Target, a bacterial protein of the polyketide cyclase / dehydrase and lipid transport family: MKLTRILCLVMLAGLGSIQLNAQKSNANVTLTKLVDTSADNVWNKLRQLDDIDKYSSVIAKVKWTGEKGIGGQRICTSADGQGYFKESIIGFDDQNRTYTYALIEGVPAKGMVNNFKVIDLGYQKSMIVWTSSYEKFMKNPQMNEEQFLGFLNQSAGEMINNVAIAAAK

Starting design, an 80-residue minibinder: DDEKKVEMIVKFLKNNPEEVIKFFEEKGIKLTKEQVKDLIKYLKTKDNKEKDKFLEELEKKENAETFFEAFAKLLKILQQ

Co-folded model of the target and the binder:
């Protein structure tokens, strides 16, 4: 779309940042979950990458393409039958217990990048941190931005809770 | 001994909150004065059930990630 291309070029020149920053303040989400188990136990669940449907009621199935790690992609079929999410792994660090993925398709947001991190709290305690940011919410007939943020909070919150339960067993 | 180490750290946090904030800021962790008070309260709490309940309350606060990164570093010091 011409307007989307122009906005990308303007953002490279810095002008788009000024126009979009007021709306971007709603694009940053951080969720945390304390877990009564080690950081390694939690990370061992998260680092599998291709089994996130185990922890989410909104994902029916995951199809993986490419190598497991940076450059790999997961296609997550929506449980409600309305679509899919295509996600690309763009960062992976076993030592620091973190990975980053980009939403390529299936969300009404441009430039969406998400991260999982596990903080080691010692004493068989850890914290899952999930973050999401995006550059622009894309107007669409299914939902407004407030509804989209609510979906992110609910679905990611469910996922980190279920990972925590599975890791603490 | 652990009780004395905790007491020393609590005293340092209470008397030097700006230095504590500066120390963590140099490590990329931007603590607030309220978060320093939360660290002090946690360290002064004796009962493990109350500690765990307090951590659950802190998890729900704004910028919880920042607090728990600082907390994790502090715990490593206490465990040594």
């Amino acid at each position: 779309m011409k307007l989307t291309r122009i906005l990308c070029l303007v953002m490279l020149a810095g002008l788009g940042s000024i126009q979009l920053n007021a709306q971007k303040s709603n694009a940053n989400v951080t969720l945390t979950k304390l877990v009564d188990t080690s950081a390694d136990n939690v990370w061992n669940k998260l680092r599998q990458l291709d089994d996130i449907d185990k922890y989410s009621s909104v994902i029916a199935k995951v199809k993986w393409t490419g190598e497991k790690g940076i450059g790999g992609q997961r296609i997550c079929t929506s449980a409600d039958g309305q679509g899919y999410f295509k996600e690309s792994i763009i960062g992976f660090d076993d030592q620091n217990r973190t990975y980053t993925y980009a939403l390529i398709e299936g969300v009404p947001a441009k430039g969406m990048v998400n991260n999982f991190k596990v903080i080691d709290l010692g004493y068989q305690k850890s914290m899952i941190v999930w973050t999401s940011s995006y550059e622009k919410f894309m107007k669409n007939p299914q939902m407004n931005e407030e509804q989209f943020l609510g979906f992110l909070n609910q679905s990611a919150g469910e996922m980190i809770n279920n990972v925590a339960i599975a890791a603490a067993k | 001994d652990d009780e004395k180490k905790v007491e020393m750290i609590v005293k340092f946090l209470k008397n030097n909150p700006e230095e504590v904030i500066k120390f963590f800021e140099e490590k990329g962790i931007k603590l607030t004065k309220e978060q320093v008070k939360d660290l002090i309260k946690y360290l002064k709490t004796k009962d493990n059930k109350e500690k765990d309940k307090f951590l659950e309350e802190l998890e729900k606060k704004e910028n919880a990630e920042t607090f728990f990164e600082a907390f994790a570093k502090l715990l490593k010091i206490l465990q040594q």

The site centred on the target's strands, where nonpolar Leu34, Leu121, Met127 and Val129 lay alongside Lys117 and Lys125. Binder helix 4 met it through Asp52 and Glu59, and helix 5 through Glu65, Phe68, Glu69, Phe71 and Leu75. All structures and outcomes here came from comparing computed models, and none was measured. Each mutant was made from the baseline, the best design up to that point.

Predicted binding for the E59M mutant was far weaker than for the baseline. Binder Glu59 had hydrogen-bonded to the backbone of target Lys33 and Leu34 while resting against Thr32 and Met127. Methionine cannot match those bonds, which may be why the mutant could not be placed reliably on the target.

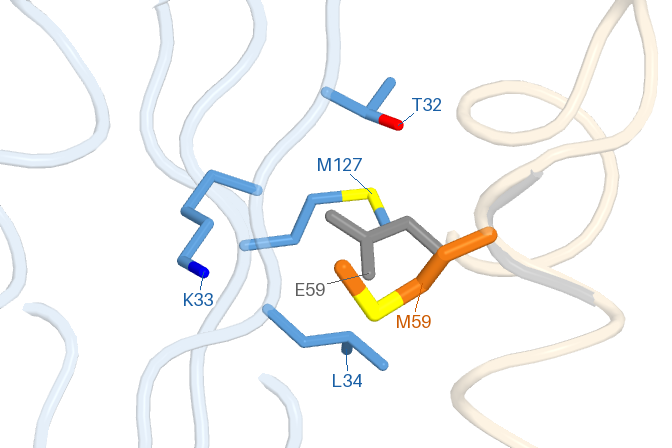
E59M beside target Thr32, Lys33, Leu34 and Met127, with the old side chain gray, the new one orange and target residues blue. Here and below, any dashes link polar atoms that lie close in one sampled model; some don't hold up in repeat predictions, and the text doesn't count them.

Introducing F68V and A72Y together gave a steep decline in modelled binding. In helix 5, Phe68 had lain against target Leu34, Leu121 and Met127, while Ala72 grazed Ile119, Asp120 and Leu121. No trustworthy complex emerged, and either the lost ring or the added bulk could have been responsible.

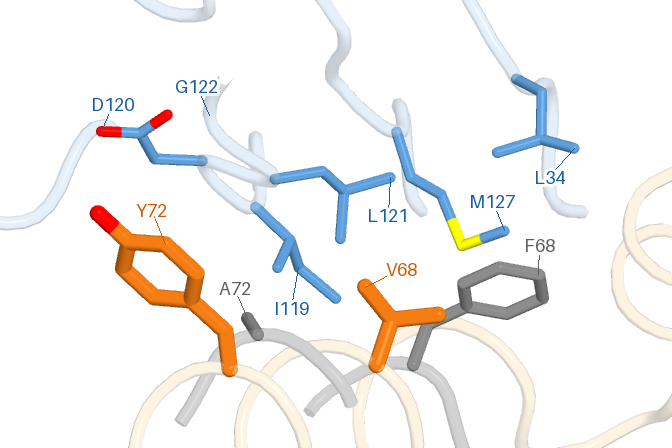
F68V and A72Y among target Leu34, Ile119, Asp120, Leu121 and Met127.

I'd call N48R a predicted winner, and it became the baseline. Asn48 in helix 4 had lacked a steady partner, whereas the longer arginine just reached Tyr123 in a target loop. The binder also moved, bringing its Leu75 against that tyrosine, so the benefit may have been partly indirect.

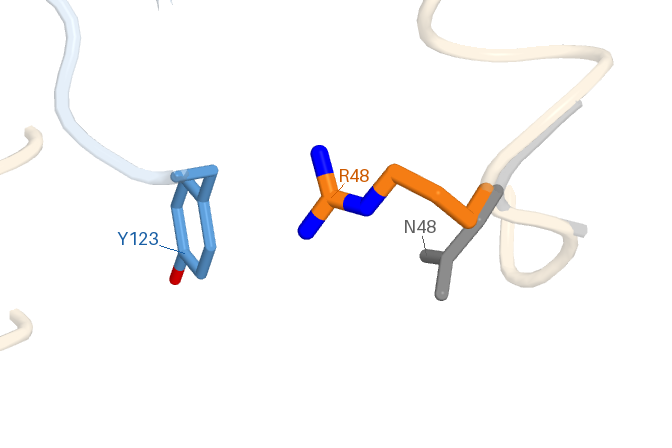
N48R beside target Tyr123.

Following F71L, the complex showed improved computed binding, and the change was kept. Binder Phe71 had leaned on target Leu121, which the leucine only brushed, and binder Leu75 lost its contact with target Tyr123. These thinner contacts did not explain the gain.

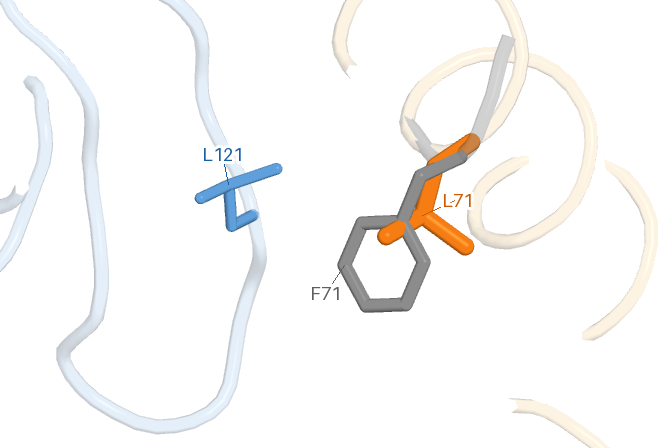
F71L beside target Leu121.

Predicted binding for the K73Y mutant was about level with the baseline, which stayed unchanged. Lys73 in helix 5 had made no consistent contact, while the tyrosine hydrogen-bonded to the backbone of target Met11. That bond apparently brought little net benefit.

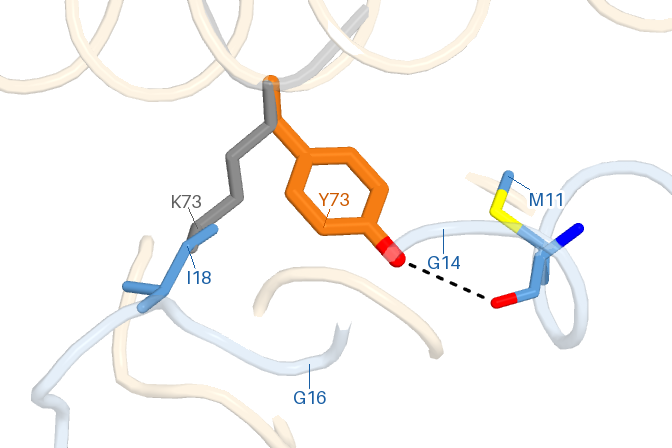
K73Y near target Met11, Gly14, Gly16 and Ile18.

Introducing D1M produced no real shift in expected binding, and it was set aside. The binder's first residue went from having no regular partner to skimming target Tyr123, and the binder repositioned. So light a contact at a chain end probably counted for little.

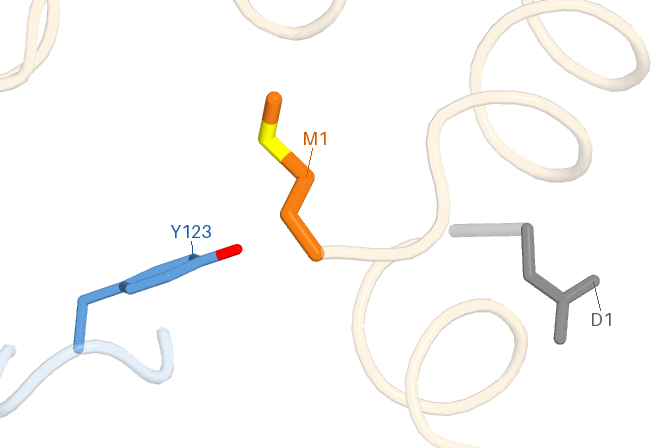
D1M near target Tyr123.

I'd call R48P with E65N a predicted loser. Binder Arg48, by then resting on target Tyr123, gave way to a proline with no lasting contact, and binder Asp52 no longer lay against target Lys125. Binder Asn65 kept target Val129 and added Thr30, but lost the glutamate's salt bridge to Lys117. Proline may also have disturbed helix 4, though the two effects could not be separated.

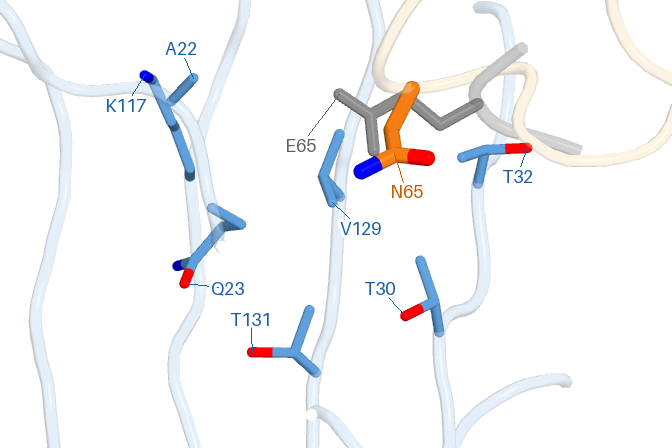
E65N near target Thr30, Thr32, Lys117 and Val129.

Following E69G, the modelled complex showed impaired binding. Binder Glu69 had formed a salt bridge with target Lys117, whereas glycine only grazed Ile119. The binder shifted, and its Glu65 met target Thr30. Both the lost charge pair and glycine's flexibility within helix 5 were plausible costs.

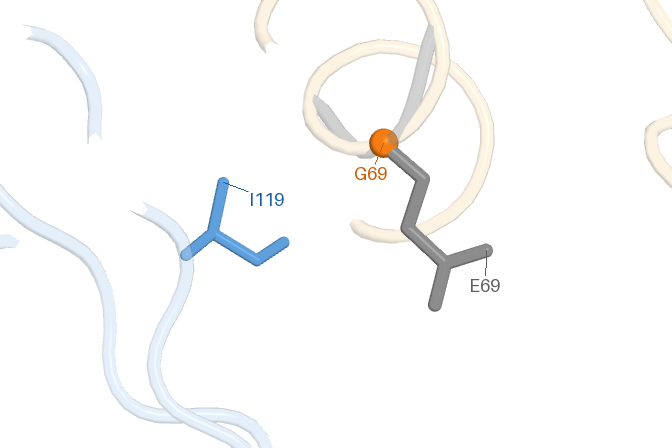
E69G beside target Ile119.

Computed binding for the I29F mutant fell far below the baseline. Neither side chain at this binder loop position held a target contact, yet the interface rearranged. Binder Arg48 left target Tyr123, and binder Asp52 moved from target Lys125 toward the like-charged Asp36. Binder Glu59 traded its packing against target Lys33 for a hydrogen bond to Thr32, while binder Leu55 met target Leu34. The bulky ring presumably acted indirectly, by altering how the binder sat.

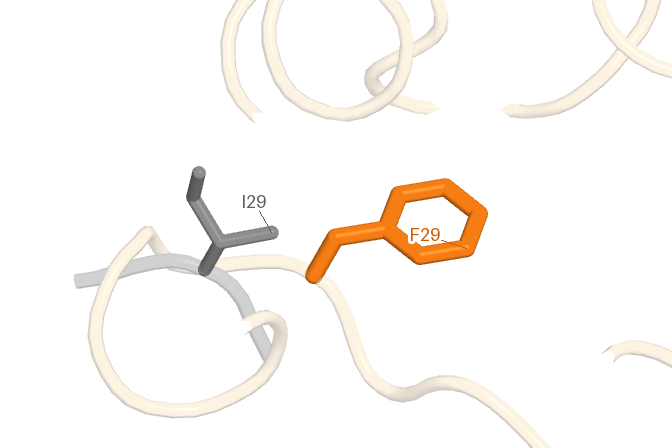
I29F, with no target residue close enough to be drawn.

Introducing E65A improved predicted binding, and it was carried forward. In a shifted complex, binder Ala65 stayed against target Val129 but gave up the salt bridge to Lys117. A small, nonpolar, helix-favoring residue may have suited the valine better than a charged one did.

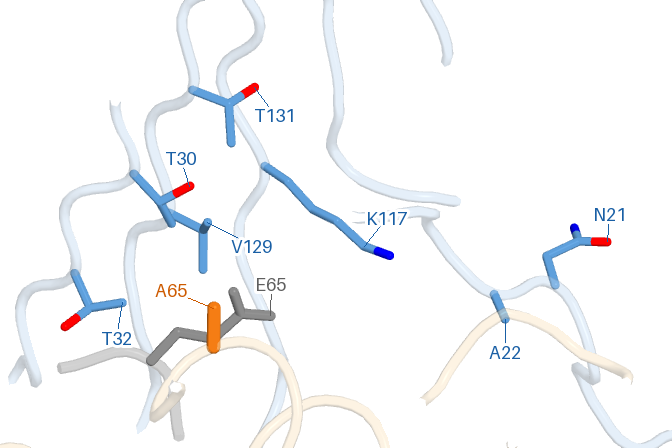
E65A near target Thr30, Thr32, Lys117 and Val129.

I'd call L75R with Q80W a loser for modelled binding. Binder Arg75 kept the leucine's contact with target Leu121 and added a salt bridge to Asp120, while the binder's terminal residue stayed unengaged. As the binder moved, its Phe23 met target Met11 and its Phe68 lost target Leu34. That loss may have outweighed the new charge pair, but neither change was tested alone.

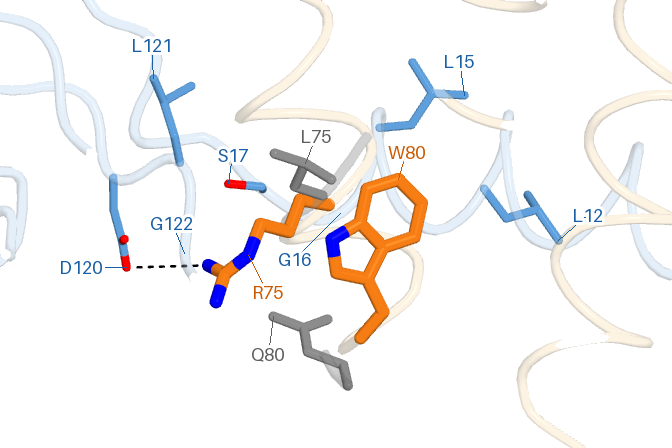
L75R and Q80W with target Leu12, Leu15, Asp120 and Leu121.

Following F68V alone, the complex showed severely impaired predicted binding. The valine retained target Leu121 and Met127 but touched Ile119 in place of Leu34. The binder resettled, with its Leu55 reaching target Leu34, its Phe12 leaving target Met11 and its Glu59 leaving target Met127. Valine seemed too short to span the nonpolar patch.

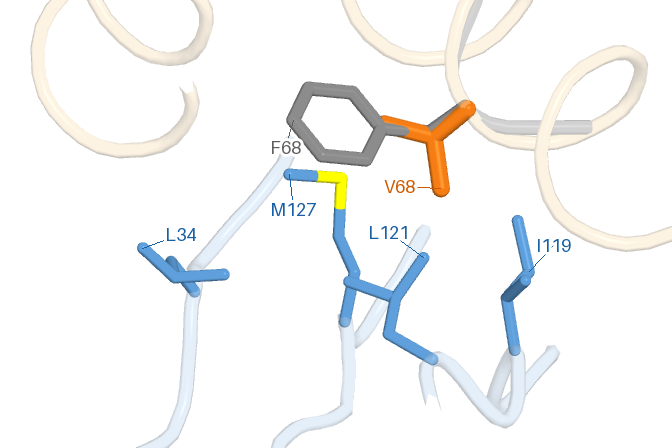
F68V among target Leu34, Ile119, Leu121 and Met127.

Expected binding for the F68Y mutant was far lower than for the baseline. Where phenylalanine had covered target Leu34, Leu121 and Met127, tyrosine yielded no dependable bound arrangement. It adds only a hydroxyl, which suggested that this patch had no room or partner for a polar group.

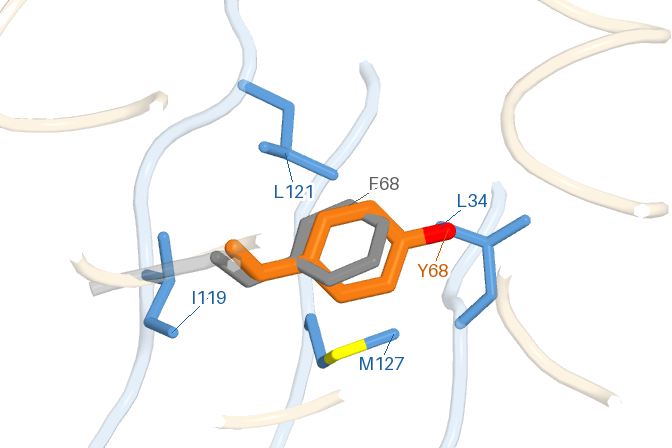
F68Y among target Leu34, Ile119, Leu121 and Met127.

Introducing A65N brought a sharp decline in computed binding. Both binder residues lay against target Val129, so the contacts offered no explanation. Since alanine had also outranked glutamate, small size and nonpolar character were the likeliest preferences here.

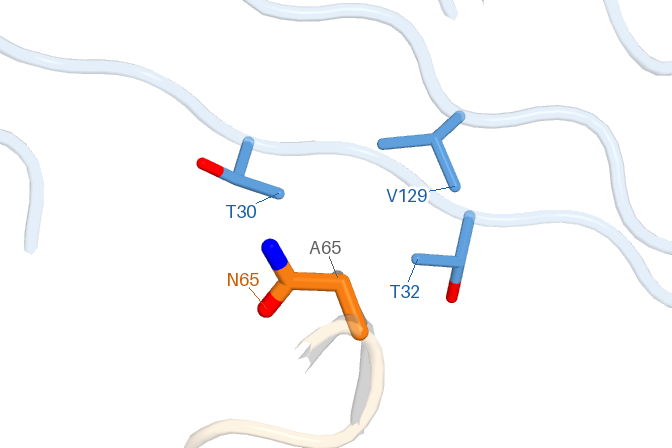
A65N near target Thr30, Thr32 and Val129.

I'd call I29L with K73Y a predicted winner, and both entered the baseline. Unlike the unengaged isoleucine, binder Leu29 reached target Leu20 and Ala22. Binder Lys73 had by then been touching target Gln19, whereas the tyrosine nestled against Leu15, Ile18 and Leu20 and hydrogen-bonded to the Leu15 backbone. Binder Lys27 and Glu69 also gained packing against target Leu20 and Lys117, respectively. K73Y alone had been neutral on an earlier baseline, so the gain may have come from Leu29 or from the pair jointly covering this nonpolar stretch.

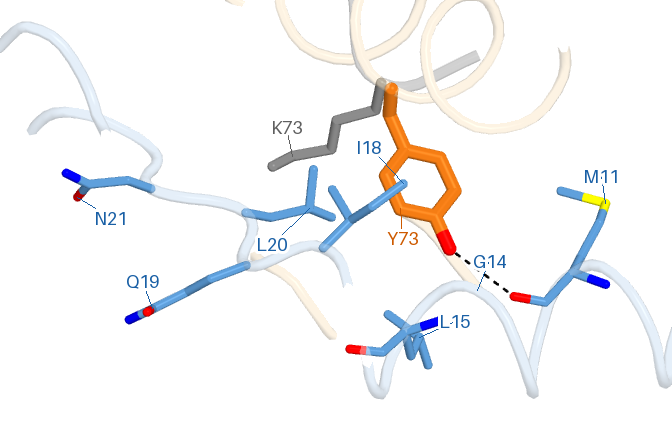
K73Y near target Leu15, Ile18, Gln19 and Leu20.

Following A72L, the modelled complex showed greatly impaired binding. Binder Ala72 had only skimmed target Ile119 and Asp120, and leucine made fuller contact with Ile119. However, binder Asp52 lost its salt bridge to target Lys125, binder Glu59 its bond to the target Lys33 backbone, and binder Ala65 its contact with target Val129. The larger side chain probably wedged the surfaces apart.

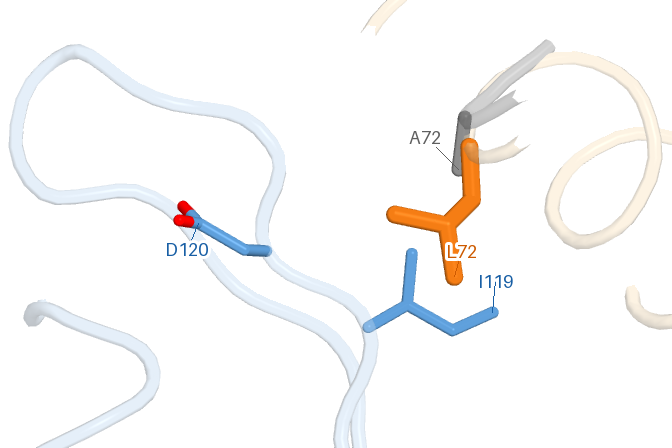
A72L beside target Ile119 and Asp120.

The best design overall carried I29L, N48R, E65A, F71L and K73Y. It ranked far above the start in predicted binding, and its interface was modelled with confidence.

Final design: DDEKKVEMIVKFLKNNPEEVIKFFEEKGLKLTKEQVKDLIKYLKTKDRKEKDKFLEELEKKENAATFFEALAYLLKILQQ

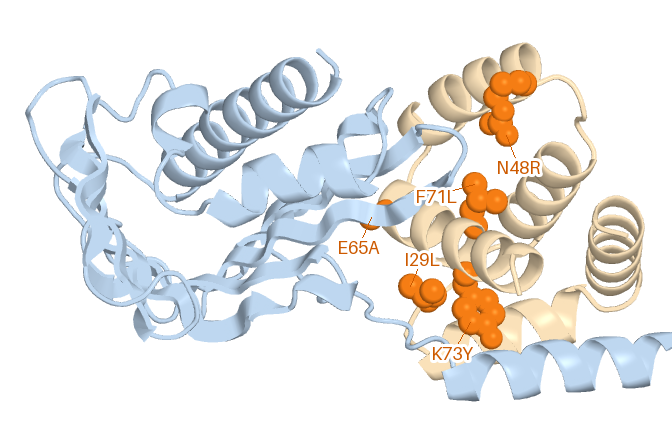
The whole final complex, with the target pale blue, the binder pale orange and side chains that differ from the start as orange spheres.

Taken together, the predictions favored two anchors on the target's strands: binder Phe68 across target Leu34, Leu121 and Met127, and binder Glu59 bonded to the backbone of target Lys33 and Leu34. Around them, binder Asp52 and Glu69 paired with target Lys125 and Lys117, while binder Arg48 lay against target Tyr123. Helix 5 fared best with alanine at 65 and 72 and leucine at 71 and 75. A second, largely nonpolar surface set binder Leu29 and Tyr73 against the target stretch from Leu15 to Ala22, with binder Phe12 and Phe23 on target Cys8 and Leu12.

The predictions disfavored methionine at binder position 59, a smaller or more polar residue at 68, added bulk at 72, glycine at 69, polar residues at 65 and phenylalanine at 29. An extra salt bridge or hydrogen bond did not by itself signal a better design, and the models favored new contacts only when the anchors stayed in place.